A phenylalanine on one of the target's helices sat at the meeting point of this interface, with both helices of the binder resting against it. The target was a HicB family antitoxin from a type II toxin-antitoxin system of Pseudomonadota, possibly just one domain of it. The binder was a 94-residue minibinder, whose helices were linked by a strand that paired with the target's own.

Target sequence: MMFDYPVTLTPDDGTVLVTFADVPEAITFGADEEEALLNAIDALETGLSFYIDARKPLPAASEPAAG

Starting binder: QNASRVSREEIRRLSERFLRYGREDERRVEELLALLGEEPVRVVRVRVSAAALARSADDLYRRFQREMRKHERVGERLERRVERKLKKKKKKQQ

The two are predicted to dock like this:
């Protein structure tokens, strides 16, 4: 079973900031886009794990903004 | 069933507190980004497997500590950027 969420990448003074509009607890960064996306996977896994442990429904995933 | 060092109810309460802290941190990050005038550059999708989620209370604790450190680092970096931007504005007005 796979979970799929949009992630926002924002420049942060030479690094790449990672945020999830639908999973606010998942915040991270990377030295470049590749590292940021690897860290995004880890942050999302961690955030969703806390929802499950708290017995809360997982956040609904937003639809892609652009086709 | 198998007991961890902490009861399952205590773990659930801790997870709820972790989720609340993350929402507070997200609000702070949004405020700082607005002060910087930053807008997202890219939106992509990330997929994770259910099998990759945390398997134990100890694993949750380790992941929480790592995440909280990252939240602090992001906040500190953005706050420093805002402070630098405000100093540059003062110099231009002089």
């Amino acid at each position: 079973m796979m979970f799929d969420y949009p992630v926002t990448l924002t420049p942060d003074d030479g690094t790449v900031l990672v945020t999830f509009a639908d999973v606010p607890e998942a915040i991270t960064f990377g030295a470049d886009e590749e590292e940021a996306l690897l860290n995004a996977i880890d942050a999302l896994e961690t955030g969703l794990s806390f929802y499950i442990d708290a017995r809360k429904p997982l956040p609904a995933a937003s639809e892609p903004a652009a086709g | 069933q198998n007991a961890s060092r902490v009861s399952r109810e205590e773990i659930r309460r801790l997870s709820e507190r972790f989720l609340r802290y993350g929402r507070e941190d997200e609000r702070r990050v949004e405020e700082l980004l607005a002060l910087l005038g930053e807008e997202p550059v890219r939106v992509v999708r990330v997929r994770v497997s259910a099998a990759a989620l945390a398997r134990s209370a100890d694993d949750l604790y380790r992941r929480f500590q790592r995440e909280m450190r990252k939240h602090e680092r992001v906040g500190e970096r953005l706050e420093r950027r805002v402070e630098r931007k405000l100093k540059k504005k003062k110099k231009k007005q002089q």

All structures and outcomes here were computed predictions about the interface, and none was measured. Each round mutated the parent sequence, meaning the best binder up to that point.

## Round 1: Arg8 and Phe18

With glutamine in place of Arg8 and leucine in place of Phe18, predicted binding stayed about the same. Position 8 only grazed the target's Asp53 either way. Leucine kept the contact with target Phe50 and added Glu25, suggesting that this spot on the first helix did not require an aromatic ring.

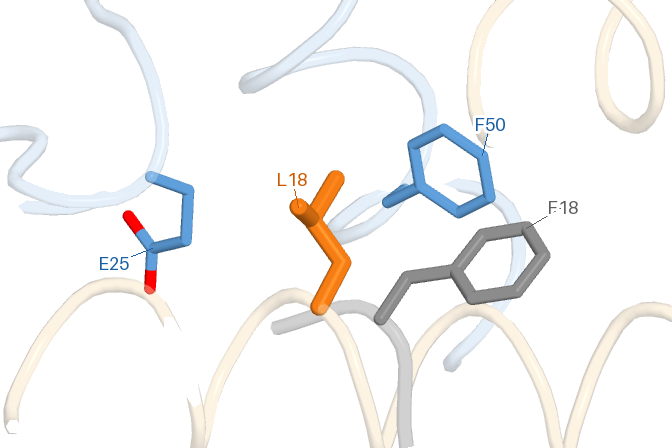
Leucine (orange) in place of binder Phe18 (gray), with target Glu25 and Phe50 in blue. Here and below, any dashes link polar atoms that lie close in one sampled model; the text goes by what most predictions agree on, which may be fewer bonds.

## Round 2: Gly22 and Arg63

The mutant with asparagine in place of Gly22 and histidine in place of Arg63 looked like a step backward in the prediction. Asparagine settled against target Glu25, while histidine, on the second helix, kept target Thr46 but lost arginine's salt bridge to Glu45. Either mutation could have been responsible.

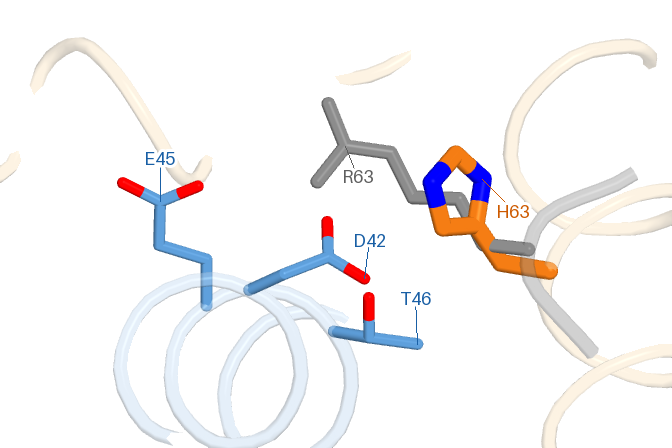
Histidine in place of binder Arg63, with target Asp42, Glu45 and Thr46.

## Round 3: Phe18

With tyrosine in place of Phe18, the modelled interface became neither stronger nor weaker. The ring still lay against target Phe50, and tyrosine added a hydrogen bond to the backbone of Glu25. Such a bond may only repay the cost of taking a hydroxyl out of water.

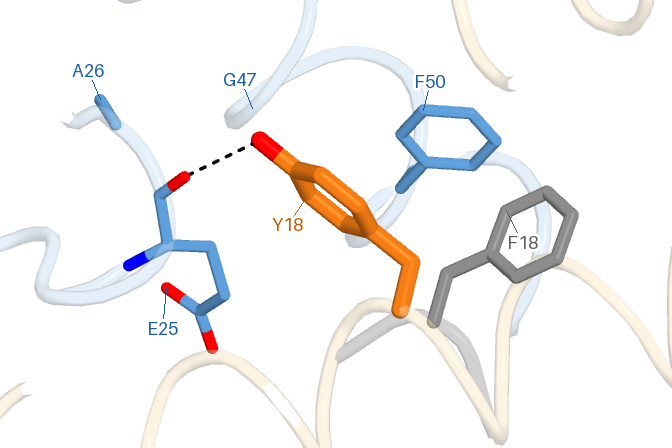
Tyrosine in place of binder Phe18, with target Glu25, Ala26, Gly47 and Phe50.

## Round 4: Ala52 and Leu78

For the variant with aspartate in place of Ala52 and arginine in place of Leu78, predicted binding deteriorated. The loop alanine had rested on target Glu45, so aspartate brought like charges together. Repulsion was a plausible cause, though Arg78, now against target Leu17, may have contributed.

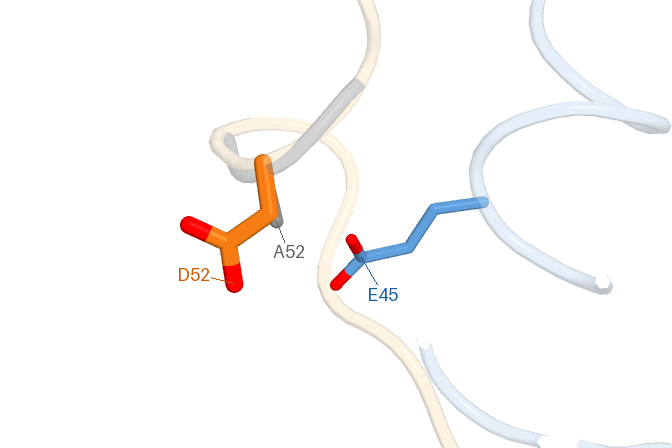
Aspartate in place of binder Ala52, with target Glu45.

## Round 5: Arg23 and Leu78

Honestly, glutamine in place of both Arg23 and Leu78 looked like a setback in the model. From the first helix, Arg23 had formed a salt bridge with target Glu25 and a hydrogen bond with Tyr51, whereas Leu78 had hardly reached the target. Neither glutamine held a lasting contact, making the lost arginine the likelier cause.

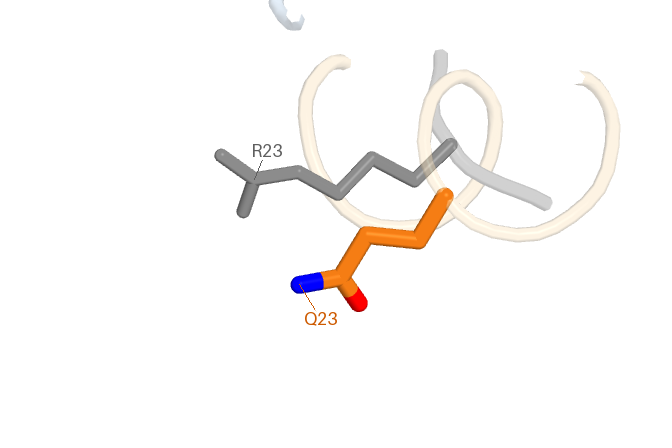
Glutamine in place of binder Arg23, with the old binder overlaid on the new pose and no target residue near enough to draw.

## Round 6: Phe64

Leucine in place of Phe64 left the computed interface about as strong as before. This second-helix side chain shifted from target Phe50 to Thr46. Binder Phe18 and Leu60 also let go of Phe50, but new contacts with target Phe29 may have compensated.

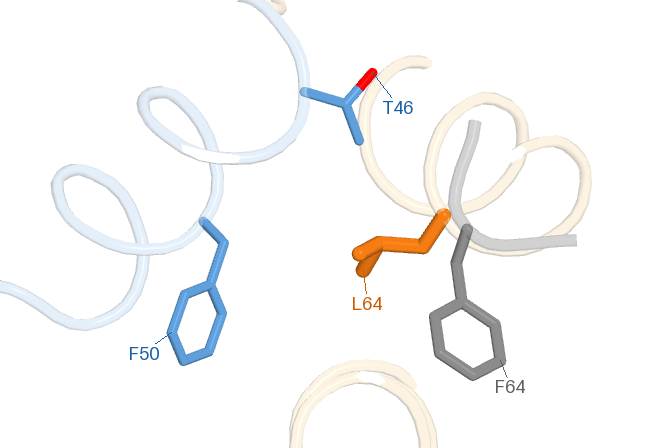
Leucine in place of binder Phe64, with target Thr46 and Phe50.

## Round 7: Leu19

With valine in place of Leu19, predicted binding persisted essentially unchanged. Leucine had reached from the first helix to target Glu25, Phe50 and Tyr51. The shorter valine missed Tyr51 but kept the others, apparently supplying enough hydrophobic bulk.

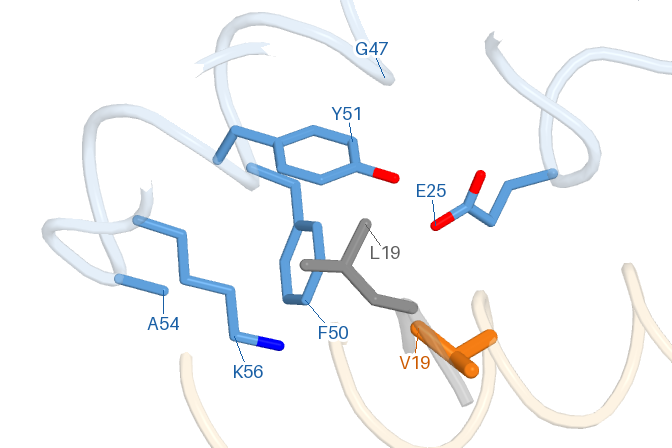
Valine in place of binder Leu19, with target residues including Glu25, Phe50 and Tyr51.

## Round 8: Leu33

Methionine in place of Leu33 looked like a wash in the prediction. Leucine, late in the first helix, had touched target Leu17, while the more flexible methionine found no stable partner. That contact was perhaps minor, or offset by new packing elsewhere on target Ile27 and Phe29.

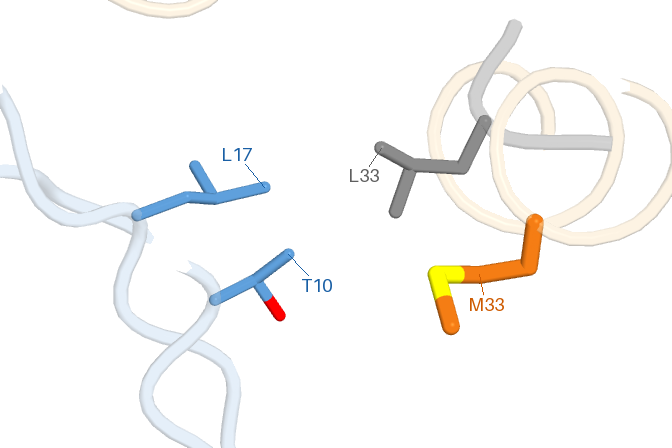
Methionine in place of binder Leu33, with target Thr10 and Leu17.

## Round 9: Arg63 and Arg77

With serine in place of Arg63 and glutamine in place of Arg77, the modelled interface grew neither stronger nor weaker. The second helix gave up salt bridges to target Glu45 and Asp12, along with Arg77's hydrogen bonds. Water competes well for charged groups, which might explain why these losses cost so little.

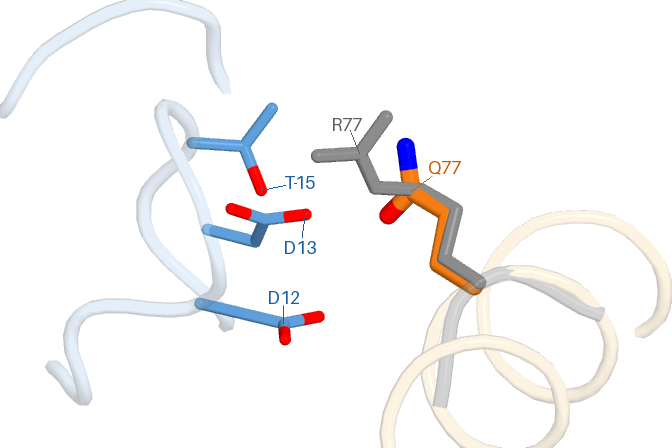
Glutamine in place of binder Arg77, with target Asp12, Asp13 and Thr15.

## Round 10: Arg45

For the variant with leucine in place of Arg45, predicted binding improved. On the binder's strand, arginine had made a salt bridge to target Asp4 and hydrogen bonds to the backbone of Asp4 and Ser62. Leucine dropped these but stayed against Pro6 and Pro64, whose nonpolar rings may suit a hydrophobic neighbour. Elsewhere, binder Ile11 reached target Asp53. This variant became the parent sequence.

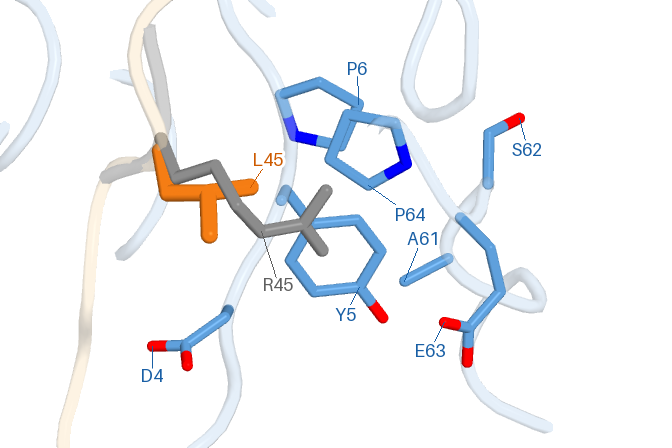
Leucine in place of binder Arg45, with target residues including Asp4, Pro6, Ser62 and Pro64.

## Round 11: Arg42 and Val44

Lysine in place of Arg42, together with glycine in place of Val44, looked like an improvement in the model. In the new parent sequence, Arg42 only skimmed the target's strand. Lysine recovered the backbone hydrogen bond to target Leu9 and the salt bridge to Glu33 seen in the starting design, while glycine kept valine's backbone bond to target Val7. The credit could not be divided, and both mutations were carried forward.

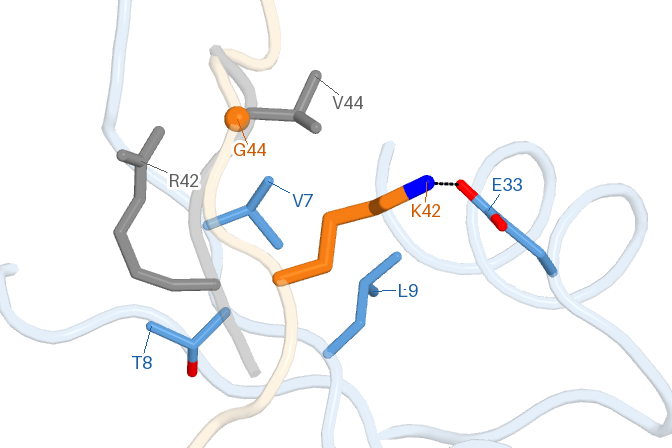
Lysine and glycine in place of binder Arg42 and Val44, with target Val7, Thr8, Leu9 and Glu33.

## Round 12: Glu26 and Arg73

With threonine in place of Glu26 and lysine in place of Arg73, the computed interface became weaker. Threonine stayed on target Pro24 and added a hydrogen bond to its backbone, and lysine preserved the second helix's contact with target Phe29. The contacts did not explain the decline.

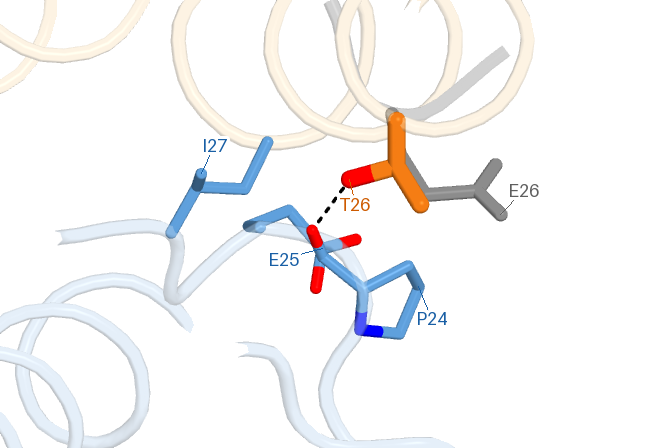
Threonine in place of binder Glu26, with target Pro24, Glu25 and Ile27.

## Round 13: Leu19

For the variant with alanine in place of Leu19, predicted binding deteriorated sharply. Alanine still touched target Glu25 and Phe50 but no longer reached Tyr51 or Lys56, and the binder's neighbouring Ser15 and Arg23 lost packing too. Since valine had been tolerated in an earlier parent sequence, a lone methyl group was probably too small to seat this stretch of helix.

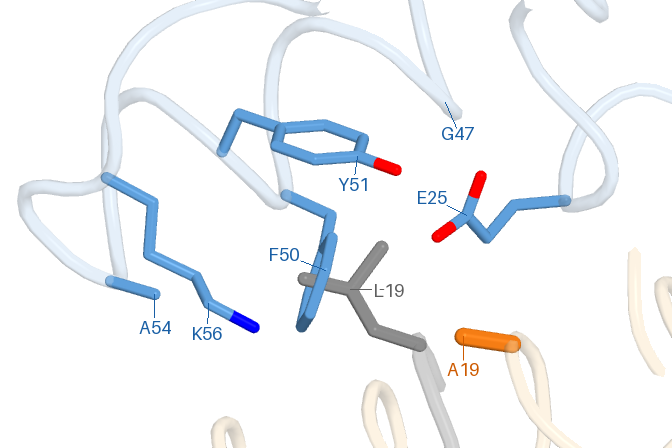
Alanine in place of binder Leu19, with target residues including Glu25, Phe50, Tyr51 and Lys56.

## Round 14: Ala52 and Val74

Honestly, glycine in place of Ala52 with leucine in place of Val74 looked like a step backward in the prediction. Glycine largely withdrew from target Glu45 and may have loosened the loop. On the second helix, leucine kept target Leu17 and Phe29 but lost Ile27, and binder His71 and Arg73 also lost packing. The larger side chain may have fitted poorly, though neither mutation was tested alone.

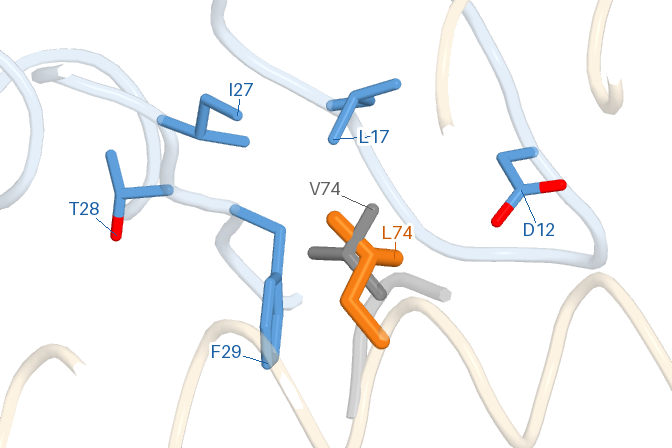
Leucine in place of binder Val74, with target residues including Leu17, Ile27 and Phe29.

## Round 15: Leu45 and Ser56

With arginine in place of Leu45 and alanine in place of Ser56, the modelled interface held roughly its strength. Arginine regained its bonds to target Asp4 and Ser62, and the loop alanine brushed target Glu45 and Ser49, where serine had lacked a consistent partner. Leucine's earlier advantage may have depended on its neighbours, or alanine may have offset its loss.

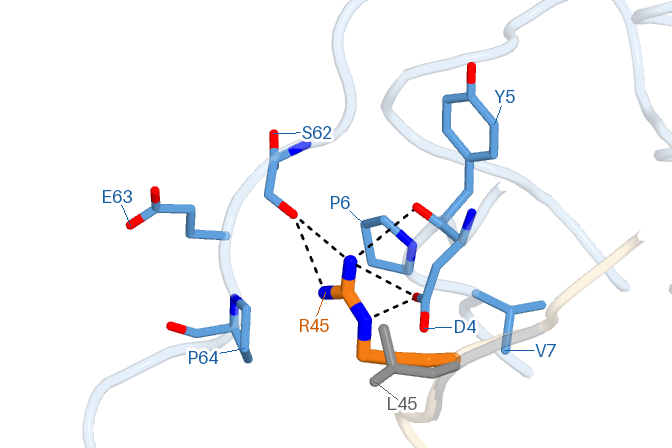
Arginine in place of binder Leu45, with target residues including Asp4, Tyr5, Pro6 and Ser62.

## Round 16: Ser15 and Leu45

With glycine in place of Ser15 and arginine in place of Leu45, predicted binding declined. Arginine again paired with target Asp4. Serine had nestled against target Phe50, Asp53 and Ala54, whereas glycine, which also tends to destabilize helices, scarcely reached Phe50. Comparison with the previous round pointed toward glycine without isolating it.

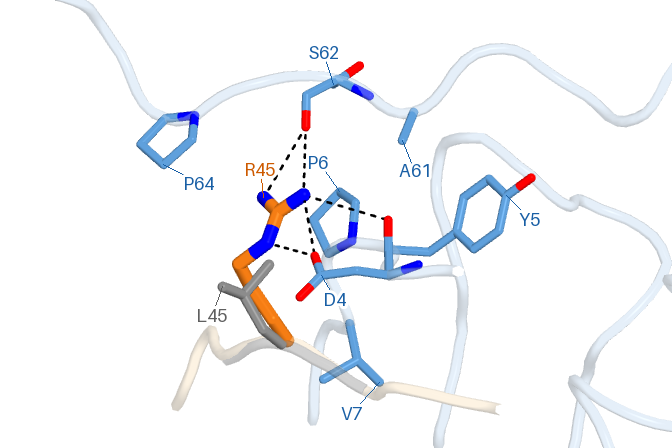
Arginine in place of binder Leu45, with target residues including Asp4, Pro6, Ser62 and Pro64.

## Round 17: Leu45 and Arg63

The mutant with arginine in place of Leu45 and lysine in place of Arg63 looked like a loss in the model. Arg45 once more bridged to target Asp4. In this parent sequence Arg63 paired with target Asp42, and lysine kept that salt bridge while losing a hydrogen bond to Thr46. Because serine had been tolerated here in round 9, that bond was an uncertain explanation.

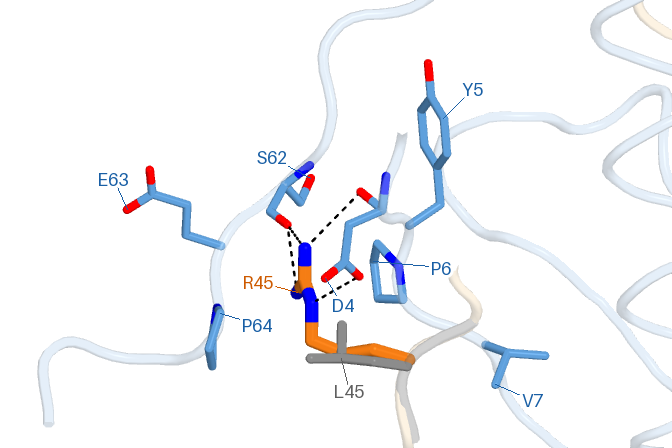
Arginine in place of binder Leu45, with target residues including Asp4, Tyr5, Pro6 and Pro64.

## What the predictions favored

The best design came from round 11 and carried lysine in place of Arg42, glycine in place of Val44 and leucine in place of Arg45. Its predicted binding was far better than the starting design's, and its interface was modelled with confidence.

Final binder: QNASRVSREEIRRLSERFLRYGREDERRVEELLALLGEEPVKVGLVRVSAAALARSADDLYRRFQREMRKHERVGERLERRVERKLKKKKKKQQ

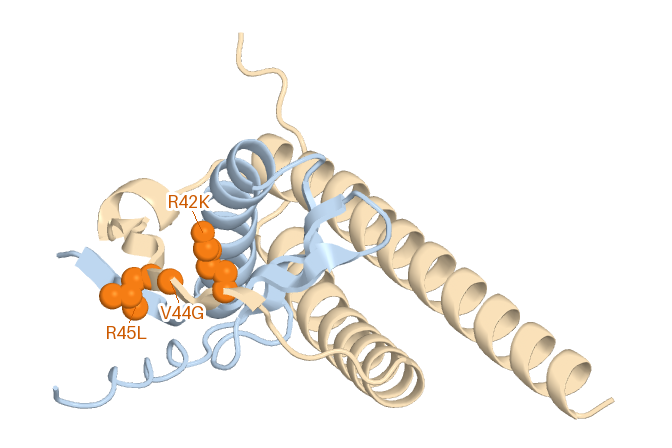
The final complex, with the target in pale blue, the binder in pale orange and the side chains changed from the start as orange spheres.

The predictions favored a binder strand paired along the target's first residues, with binder Val46 and Val48 against hydrophobic side chains such as target Leu44. Both gains came from mutating this strand: leucine at 45 over target Pro6, then the combination of glycine at 44 and lysine at 42 near target Glu33.

Around target Phe50, they favored a hydrophobic side chain larger than alanine at binder position 19, while positions 18 and 64 accepted leucine as well as a ring. Paired mutations suggested, less firmly, keeping the binder's small Ser15, its positive Arg23 beside target Glu25, and its compact Val74 on target Leu17, Ile27 and Phe29.

The clearest thing to avoid was alanine at binder position 19, followed more tentatively by glycine at 15 or 52 and a negative charge facing target Glu45. Extra hydrogen bonds and salt bridges were no reliable guide, and the predictions seemed to favor an intact strand pairing and snug packing over simply adding polar contacts.